The starting design was a 77-residue, four-helix minibinder modelled against pseudoazurin, a small copper protein, from Alphaproteobacteria. Its third helix lay across a patch of target loops, with the other helices adding contacts on either side. All structures and binding effects described here were computed, and none was measured.

Target sequence: MIGRIALAATMMATAMGFAQAADHEIRMLNKGAGGFMVFEPAFIQAAVGDTVTFVPTDKSHDAGSITGMAPAGSMPFRGKINEKLTVKLDAEGLYGVKCTPHYGMGMVALIAAGKPVNLDEARAVKHPGKAQKAFEALLARAAAAQ

Starting binder sequence: DDLIERYRYLFFQIYDFYFLNDDEEEARAFFDNNPLAYEIDEMYAEYVDARRDEFASPEDAMMKFYPYLMRKLREAQ

The predicted pose of the binder on its target:
Amino acid sequence: MIGRIALAATMMATAMGFAQAADHEIRMLNKGAGGFMVFEPAFIQAAVGDTVTFVPTDKSHDAGSITGMAPAGSMPFRGKINEKLTVKLDAEGLYGVKCTPHYGMGMVALIAAGKPVNLDEARAVKHPGKAQKAFEALLARAAAAQ
Amino acid sequence: DDLIERYRYLFFQIYDFYFLNDDEEEARAFFDNNPLAYEIDEMYAEYVDARRDEFASPEDAMMKFYPYLMRKLREAQ
């Protein structure tokens, strides 16, 4: 009875799902590192199944989805003004976010859950005022992160 | 009166900073020097929140907010 042993009780590292999801915090600020009336951070690389929590650190901000800037199968969201809002990233791709009252001055964010599978569609959306240039920069960042 | 005119001036400066003027440092300085601009912005944010999906654009929303702001100021006097 030789040569068996090797019933290696290899420690099968089972990466169980309960260690996988993360929560990402985005602060809604009157003044931040990115300027005046900002989400901070304005860009997040996340995984599918993660959550993002928008924190109303300063008054007069909300967080809402943008039509055409979300992955297929995702649900639109819009918090009330001054609301702490948590969103689950159930679909893979790019999620564009605006602060509704400050959208025209470029208060926007971009969340990448996994790969940016809807990048071409996200680039086609037109934005008011300063949001256009702000999203061009965020989308370039998402493309480069691949 | 002087208060109404002050709020009118501030409203149009805010509009300019939100849609037309790219200088974020100037916008920050303006708000730092004019605390009433934050009050107007808070009223605007509440106005928009109460009327979700009623506006064609952010510019449309802010221009419709102007007569609402003026009415609220007169009611408070």

On the binder's helix 1, Tyr18 rested against target His102 and Met105, and Phe19 against target Gly104. Helix 2 gathered Ala27, Arg28 and Phe31 around target Phe36. On helix 3, Asp41 hydrogen-bonded to target His102, Ala45 fitted among target Ser60, Ile81 and Pro101, and Asp49 hydrogen-bonded to the backbone of target Ile81. Each trial mutated the best binder so far, called the parent.

In trial 1, after Asp32Ala+Asp53Asn, the binder was predicted to bind more loosely than the parent. Asp32 on helix 2 had formed a salt bridge with target Lys31, which alanine could not replace. Asp53, in a loop, had only grazed target Arg78, and asparagine made no lasting contact. Binder Asp49 also lost its hydrogen bond. Removing negative charge beside basic target residues was a plausible cause, though the two mutations were not separated.

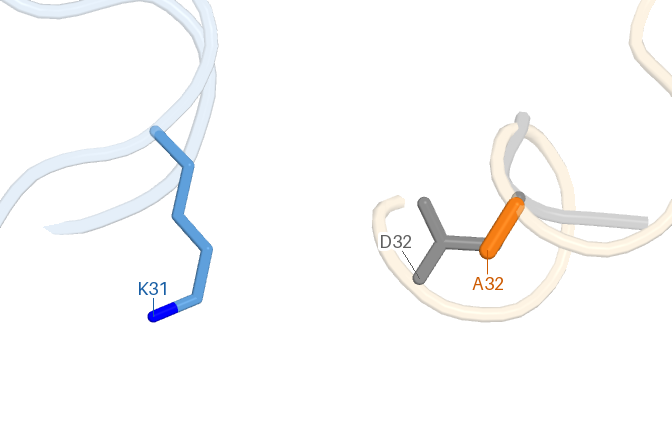
Asp32Ala beside target Lys31, with the old side chain in gray, the new one in orange and the target in blue. Here and below, any dashes link polar atoms that lie close in one sampled model; some don't hold up in repeat predictions, and the text doesn't count them.

In trial 2, predicted affinity after Asp49Asn was greatly reduced. The binder's aspartate had sat close to the like-charged target Asp62, so a neutral amide might have been expected to help. Asparagine still touched target Ile81 but lost the hydrogen bond to its backbone, and binder Ala45 and Ala27 lost contact with target Ile81 and Phe36, respectively. The carboxylate's value as a hydrogen-bond acceptor apparently outweighed any repulsion.

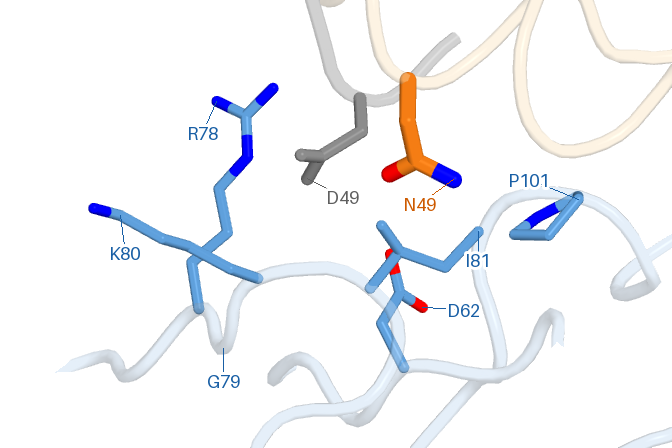
Asp49Asn with target Asp62, Arg78, Lys80 and Ile81.

In trial 3, according to the structural model, Asp22Ala+Tyr38Leu decreased binding. Loop position 22 only brushed target Lys130 with either side chain. On helix 3, Tyr38 had leaned against target Asn30, whereas the shorter leucine scarcely reached that residue or target Met37. The contacts of binder Ala27 with target Phe36 and of Ala45 with target Ile81 also lapsed. Either the missing ring or the missing charge could have been responsible.

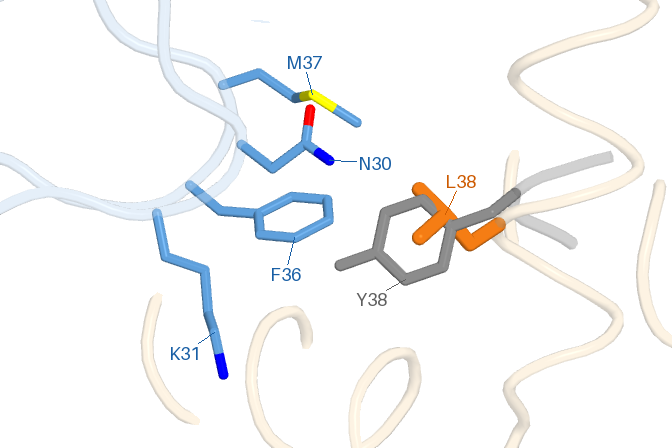
Tyr38Leu with target Asn30, Lys31, Phe36 and Met37.

In trial 4, Arg28Met+Glu42Asp was expected to come out ahead of the parent if tested. Methionine on helix 2 kept the arginine's contact with target Phe36 and added one with target Lys31, whose aliphatic stem suits an uncharged, flexible neighbour. On helix 3, Glu42 had hardly engaged target Lys59 and Ser60, but the shorter aspartate formed a salt bridge with the lysine and a hydrogen bond with the serine. Either change may have helped, and both were carried forward in the new parent.

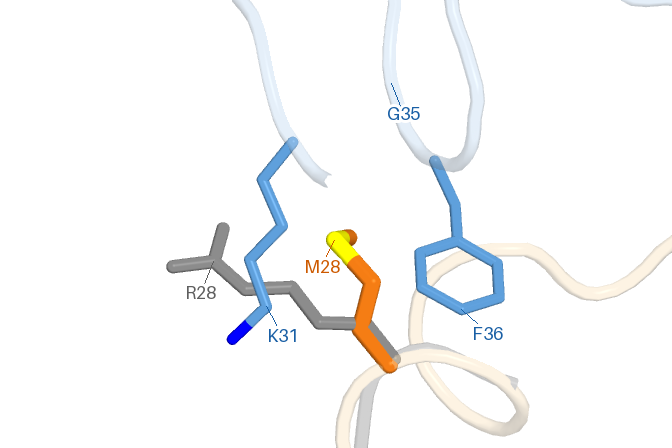
Arg28Met with target Lys31, Gly35 and Phe36.

In trial 5, there was reason to expect that Phe31Trp+Ala45Ser made binding much weaker. The variant could not be placed reliably on the target, so its contacts were unknown. In the parent, Phe31 met target Phe36, and Ala45 nestled against target Ser60, Ile81 and Pro101. A larger ring might have crowded the first site, or a hydroxyl might have been unwelcome in the mostly nonpolar second.

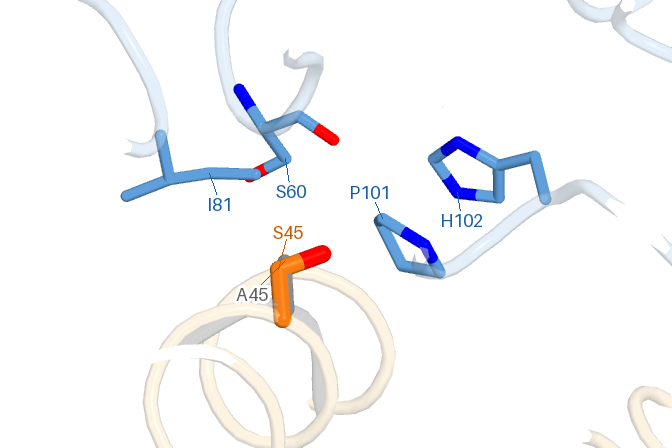
Ala45Ser, with the variant laid onto the parent's pose, among target Ser60, Ile81, Pro101 and His102.

In trial 6, computed binding strength for Met28Tyr+Asp41Tyr seemed far lower than for the parent. Again, no trustworthy binding arrangement emerged. Rigid rings had replaced both the methionine lying against target Lys31 and Phe36 and the aspartate hydrogen-bonded to target His102. Excess bulk or loss of that polar pairing could have been the cause.

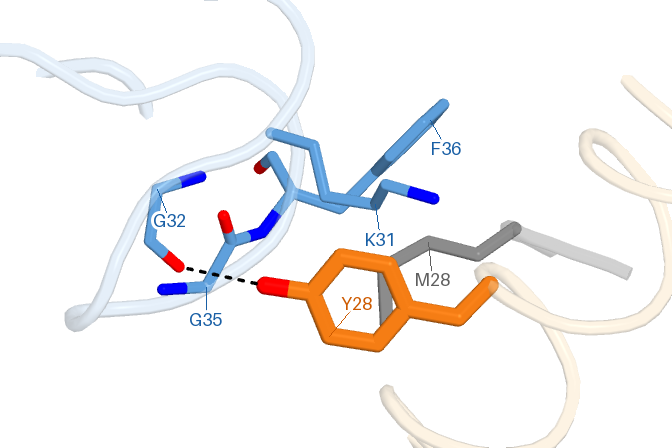
Met28Tyr with target Lys31, Gly32, Gly35 and Phe36.

In trial 7, after Phe19Asn+Arg52Trp, the modelled binder likely bound more loosely. Phe19 had covered target Gly104, where the lack of a side chain lets a ring approach the backbone, and asparagine gave up that contact. Arg52, in the loop after helix 3, had lain along target Arg78 despite their like charges and hydrogen-bonded to the backbone of target Gly79. Tryptophan kept only the contact with the arginine. A new salt bridge between binder Asp49 and target Arg78 evidently did not compensate.

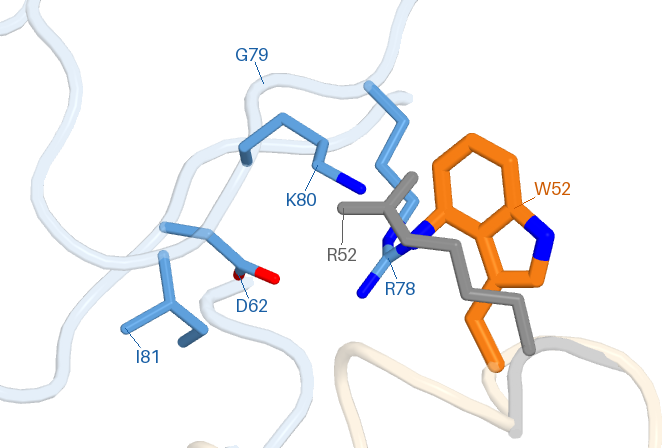
Arg52Trp with target Asp62, Arg78, Gly79, Lys80 and Ile81.

In trial 8, predicted affinity after Phe31Tyr+Tyr38Phe was sharply reduced. The pair added a hydroxyl to one binder ring and removed it from another. Position 31 still touched target Phe36, position 38 still touched target Asn30 and Phe36, and only the contact of binder Ala45 with target Ile81 disappeared. The contacts did not explain so large a drop.

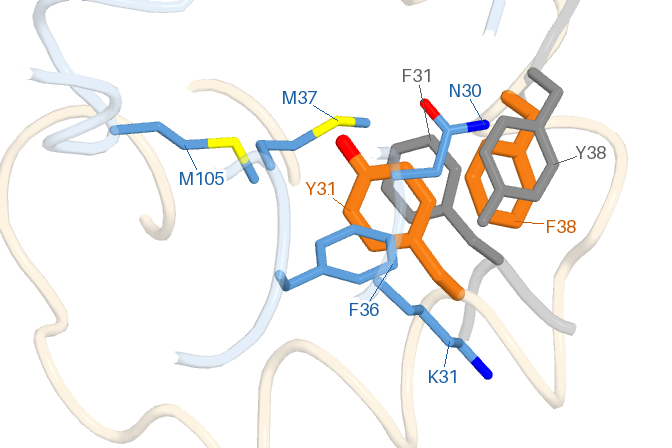
Phe31Tyr and Tyr38Phe with target Asn30, Lys31, Phe36, Met37 and Met105.

In trial 9, according to the model, Phe17Asp left binding essentially unaffected, and the parent was retained. This helix 1 position hydrogen-bonded to target Lys130 through its backbone both before and after, which probably explained why so different a side chain was tolerated. Binder Asp22 lost its contact with the same lysine at no evident cost.

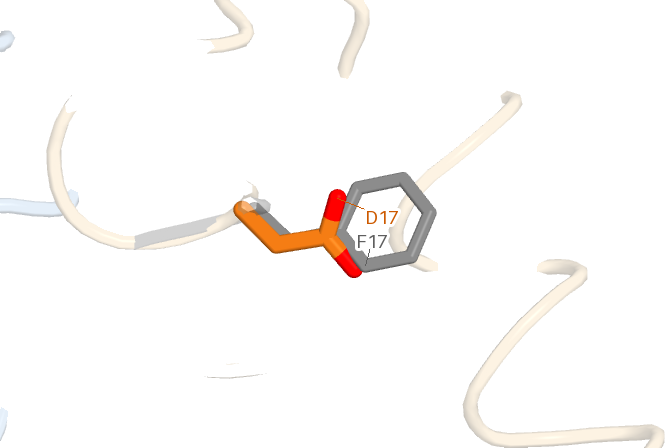
Phe17Asp, with no target residue close enough to be drawn.

In trial 10, Tyr18Trp+Val48Ala was predicted to fall far behind the parent. Tryptophan kept the tyrosine's contacts with target His102 and Met105, reached target Phe36 and Met37 as well, and came with a backbone-to-backbone hydrogen bond to target Met105. On helix 3, alanine lost the valine's faint contact with target Thr100, and neighbouring Asp49 lost its hydrogen bond to target Ile81. The large indole may have shifted the binder, or the smaller alanine may have left helix 3 less well seated.

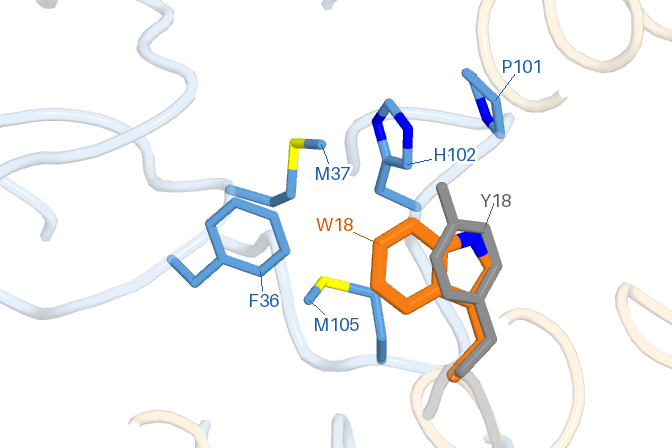
Tyr18Trp with target Phe36, Met37, Pro101, His102 and Met105.

In trial 11, the computation gave reason to expect that Tyr18Met made binding stronger. Methionine gave up target His102 and settled against target Gly104 and Met105, with a backbone hydrogen bond to the latter like that in the starting design. Elsewhere, binder Glu24 gained a salt bridge with target Lys130, Phe31 reached target Met105, and the backbone of Val48 hydrogen-bonded to target Arg78, while Tyr38 left target Asn30. A slim, flexible side chain probably let the surfaces fit better than a ring did. This variant became the parent.

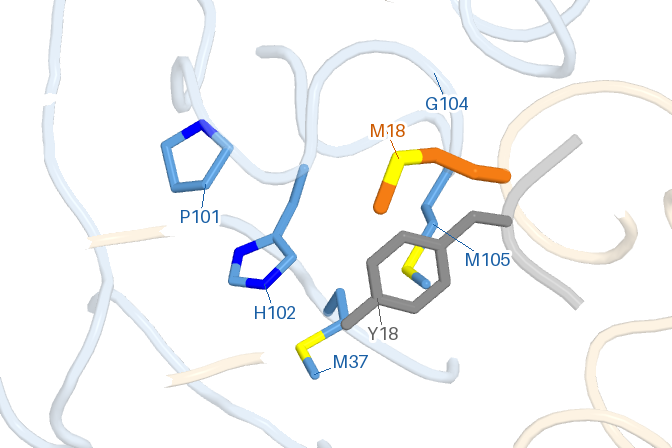
Tyr18Met with target Met37, Pro101, His102, Gly104 and Met105.

In trial 12, predicted binding strength for Asp41Trp+Asp49Ile was far lower than for the parent. Tryptophan still hydrogen-bonded to target His102 and spread onto target Met37 and Met105. Isoleucine touched target Asp62, Ile81 and Pro101 but could not accept the hydrogen bond from the Ile81 backbone. Binder Arg52 gained a salt bridge with target Asp62, while Glu24, Ala27 and Phe31 on helix 2 each lost a contact. The result agreed with the need for aspartate at position 49 suggested by trial 2, although the tryptophan may have contributed.

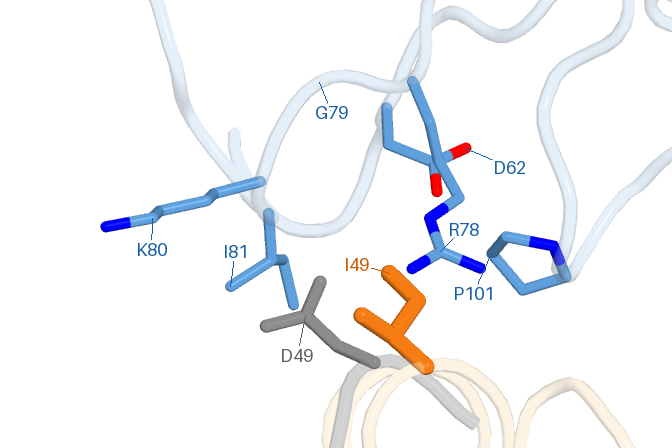
Asp49Ile with target Asp62, Arg78, Lys80, Ile81 and Pro101.

In trial 13, after Leu3Ile+Tyr9Arg, the binder was predicted to bind much as before, and the parent stood. Neither helix 1 position engaged the target consistently with its old or new side chain, which presumably left room for changes in shape and charge.

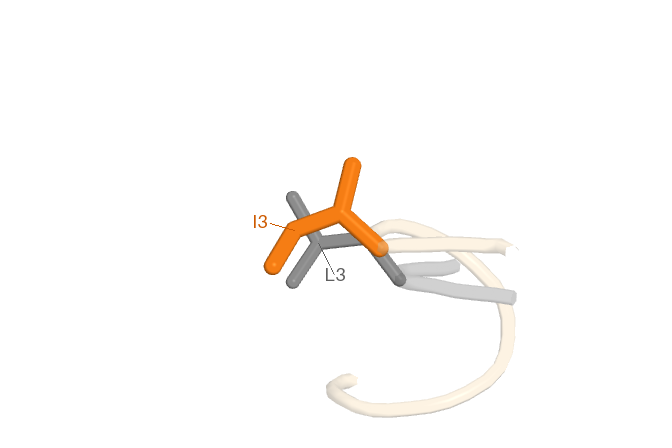
Leu3Ile, with no target residue near enough to show.

In trial 14, computed affinity after Phe11Tyr+Glu46Leu was about unchanged, and neither mutation was kept. Position 11 on helix 1 stayed clear of the target. On helix 3, leucine made a nonpolar contact with target Ile81 that glutamate had lacked, and binder Tyr38 regained target Asn30. However, Asp42 lost its salt bridge with target Lys59 and Val48 its hydrogen bond to target Arg78, so gains and losses may have cancelled.

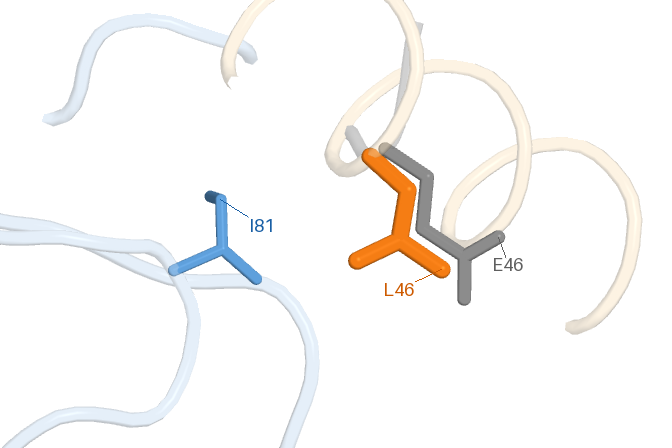
Glu46Leu beside target Ile81.

In trial 15, according to the structural model, Tyr9Arg+Glu46Leu made no appreciable difference to binding, and the parent remained. Arg9 again found no partner, and Leu46 only skimmed target Ile81. The salt bridge from binder Asp42 to target Lys59 was once more absent, suggesting that it was not essential.

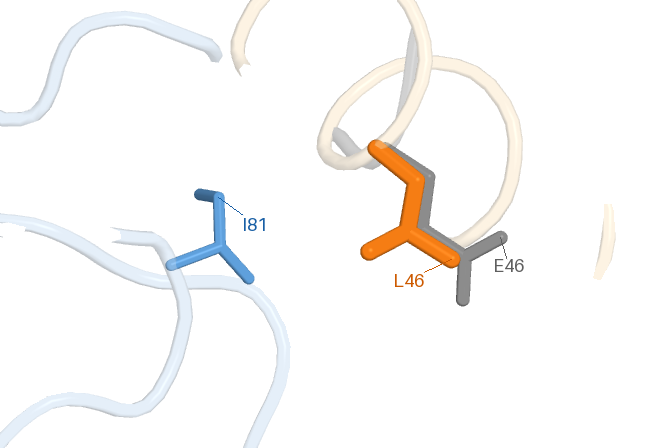
Glu46Leu in this second pairing, with target Ile81.

In trial 16, Asp41Lys+Ala45Gly was expected to finish well behind the parent if tested. Lysine still touched target His102 but lost the hydrogen bond to it, bonding instead to target Asn30 and the backbone of target Lys59, and reaching target Met37. Glycine lost target Ser60 and kept only slight contact with target Ile81 and Pro101. Binder Phe31 also left target Met105. Removing the methyl group may have opened a gap and loosened helix 3, but the charge reversal was an equally possible cause.

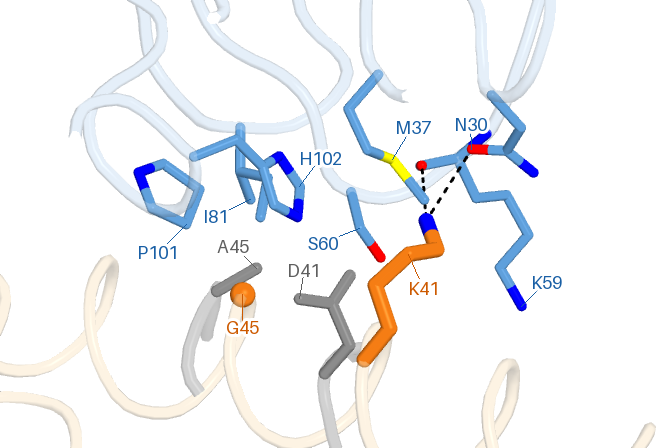
Asp41Lys and Ala45Gly with target Asn30, Lys59, Ser60, Ile81, Pro101 and His102.

In trial 17, there was reason to expect that Tyr15Phe+Leu36Glu made binding neither stronger nor weaker, and the pair was not adopted. Binder positions 15, on helix 1, and 36, on helix 3, had no persistent target partner before or after. Binder Phe31 lost its contact with target Met105 without apparent penalty.

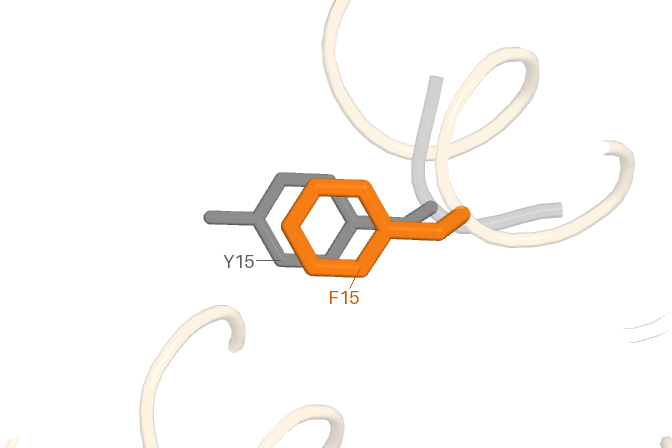
Tyr15Phe, with no target residue within drawing range.

In trial 18, modelled binding strength for Leu36Glu alone seemed level with the parent, which was kept. Neither side chain held any contact with the target, so the added charge probably had little to attract or repel there.

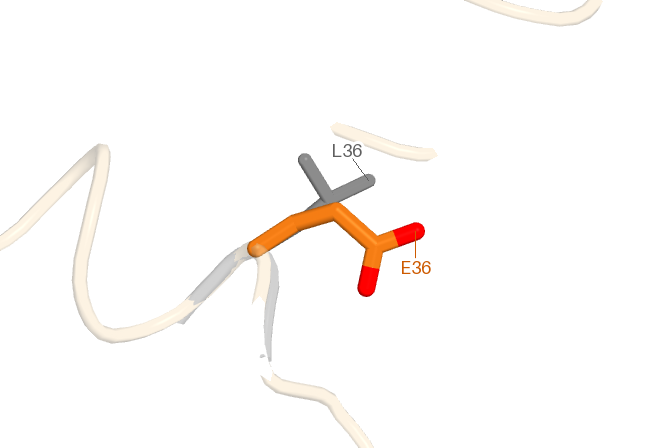
Leu36Glu, with no target residue close enough to appear.

The best design overall was therefore that of trial 11, carrying Tyr18Met+Arg28Met+Glu42Asp. It was predicted to bind far better than the starting design, and its interface was modelled with confidence.

Final binder sequence: DDLIERYRYLFFQIYDFMFLNDDEEEAMAFFDNNPLAYEIDDMYAEYVDARRDEFASPEDAMMKFYPYLMRKLREAQ

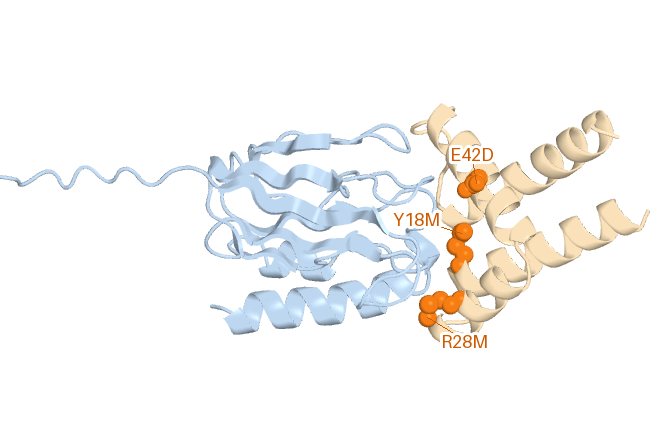
The whole final complex, with the target in pale blue, the binder in pale orange and the side chains that differ from the start as orange spheres.

The predictions favored a binder that covered the target's nonpolar residues with moderately sized side chains. Methionine at binder position 18, against target Gly104 and Met105, was the only improvement traced to a single mutation, and Phe19 beside it covered target Gly104 and Pro128. Target Phe36 was surrounded by binder Ala27, Met28, Phe31 and Tyr38, while Tyr44, Ala45 and Val48 met target Pro101. Among polar residues, the clearest preference was for aspartate at position 49, accepting a hydrogen bond from the backbone of target Ile81. Less directly, the predictions supported Asp41 at target His102, Asp42 at target Lys59 and Ser60, Asp32 at target Lys31, and Arg52 at the backbone of target Arg78 and Gly79. Binder Asp22 and Glu24 supplied acidic partners for target Lys133 and Lys130, respectively.

The predictions argued against neutralizing Asp49, even with a like charge nearby. Variants with larger rings at positions 18, 28, 31 or 41, or with serine or glycine at 45, also fared badly, although each carried a second mutation that could have shared the blame. Changes at positions 3, 9, 11, 15, 17, 36 and 46 were tolerated without predicted benefit, and additional contacts were no guarantee of tighter modelled binding.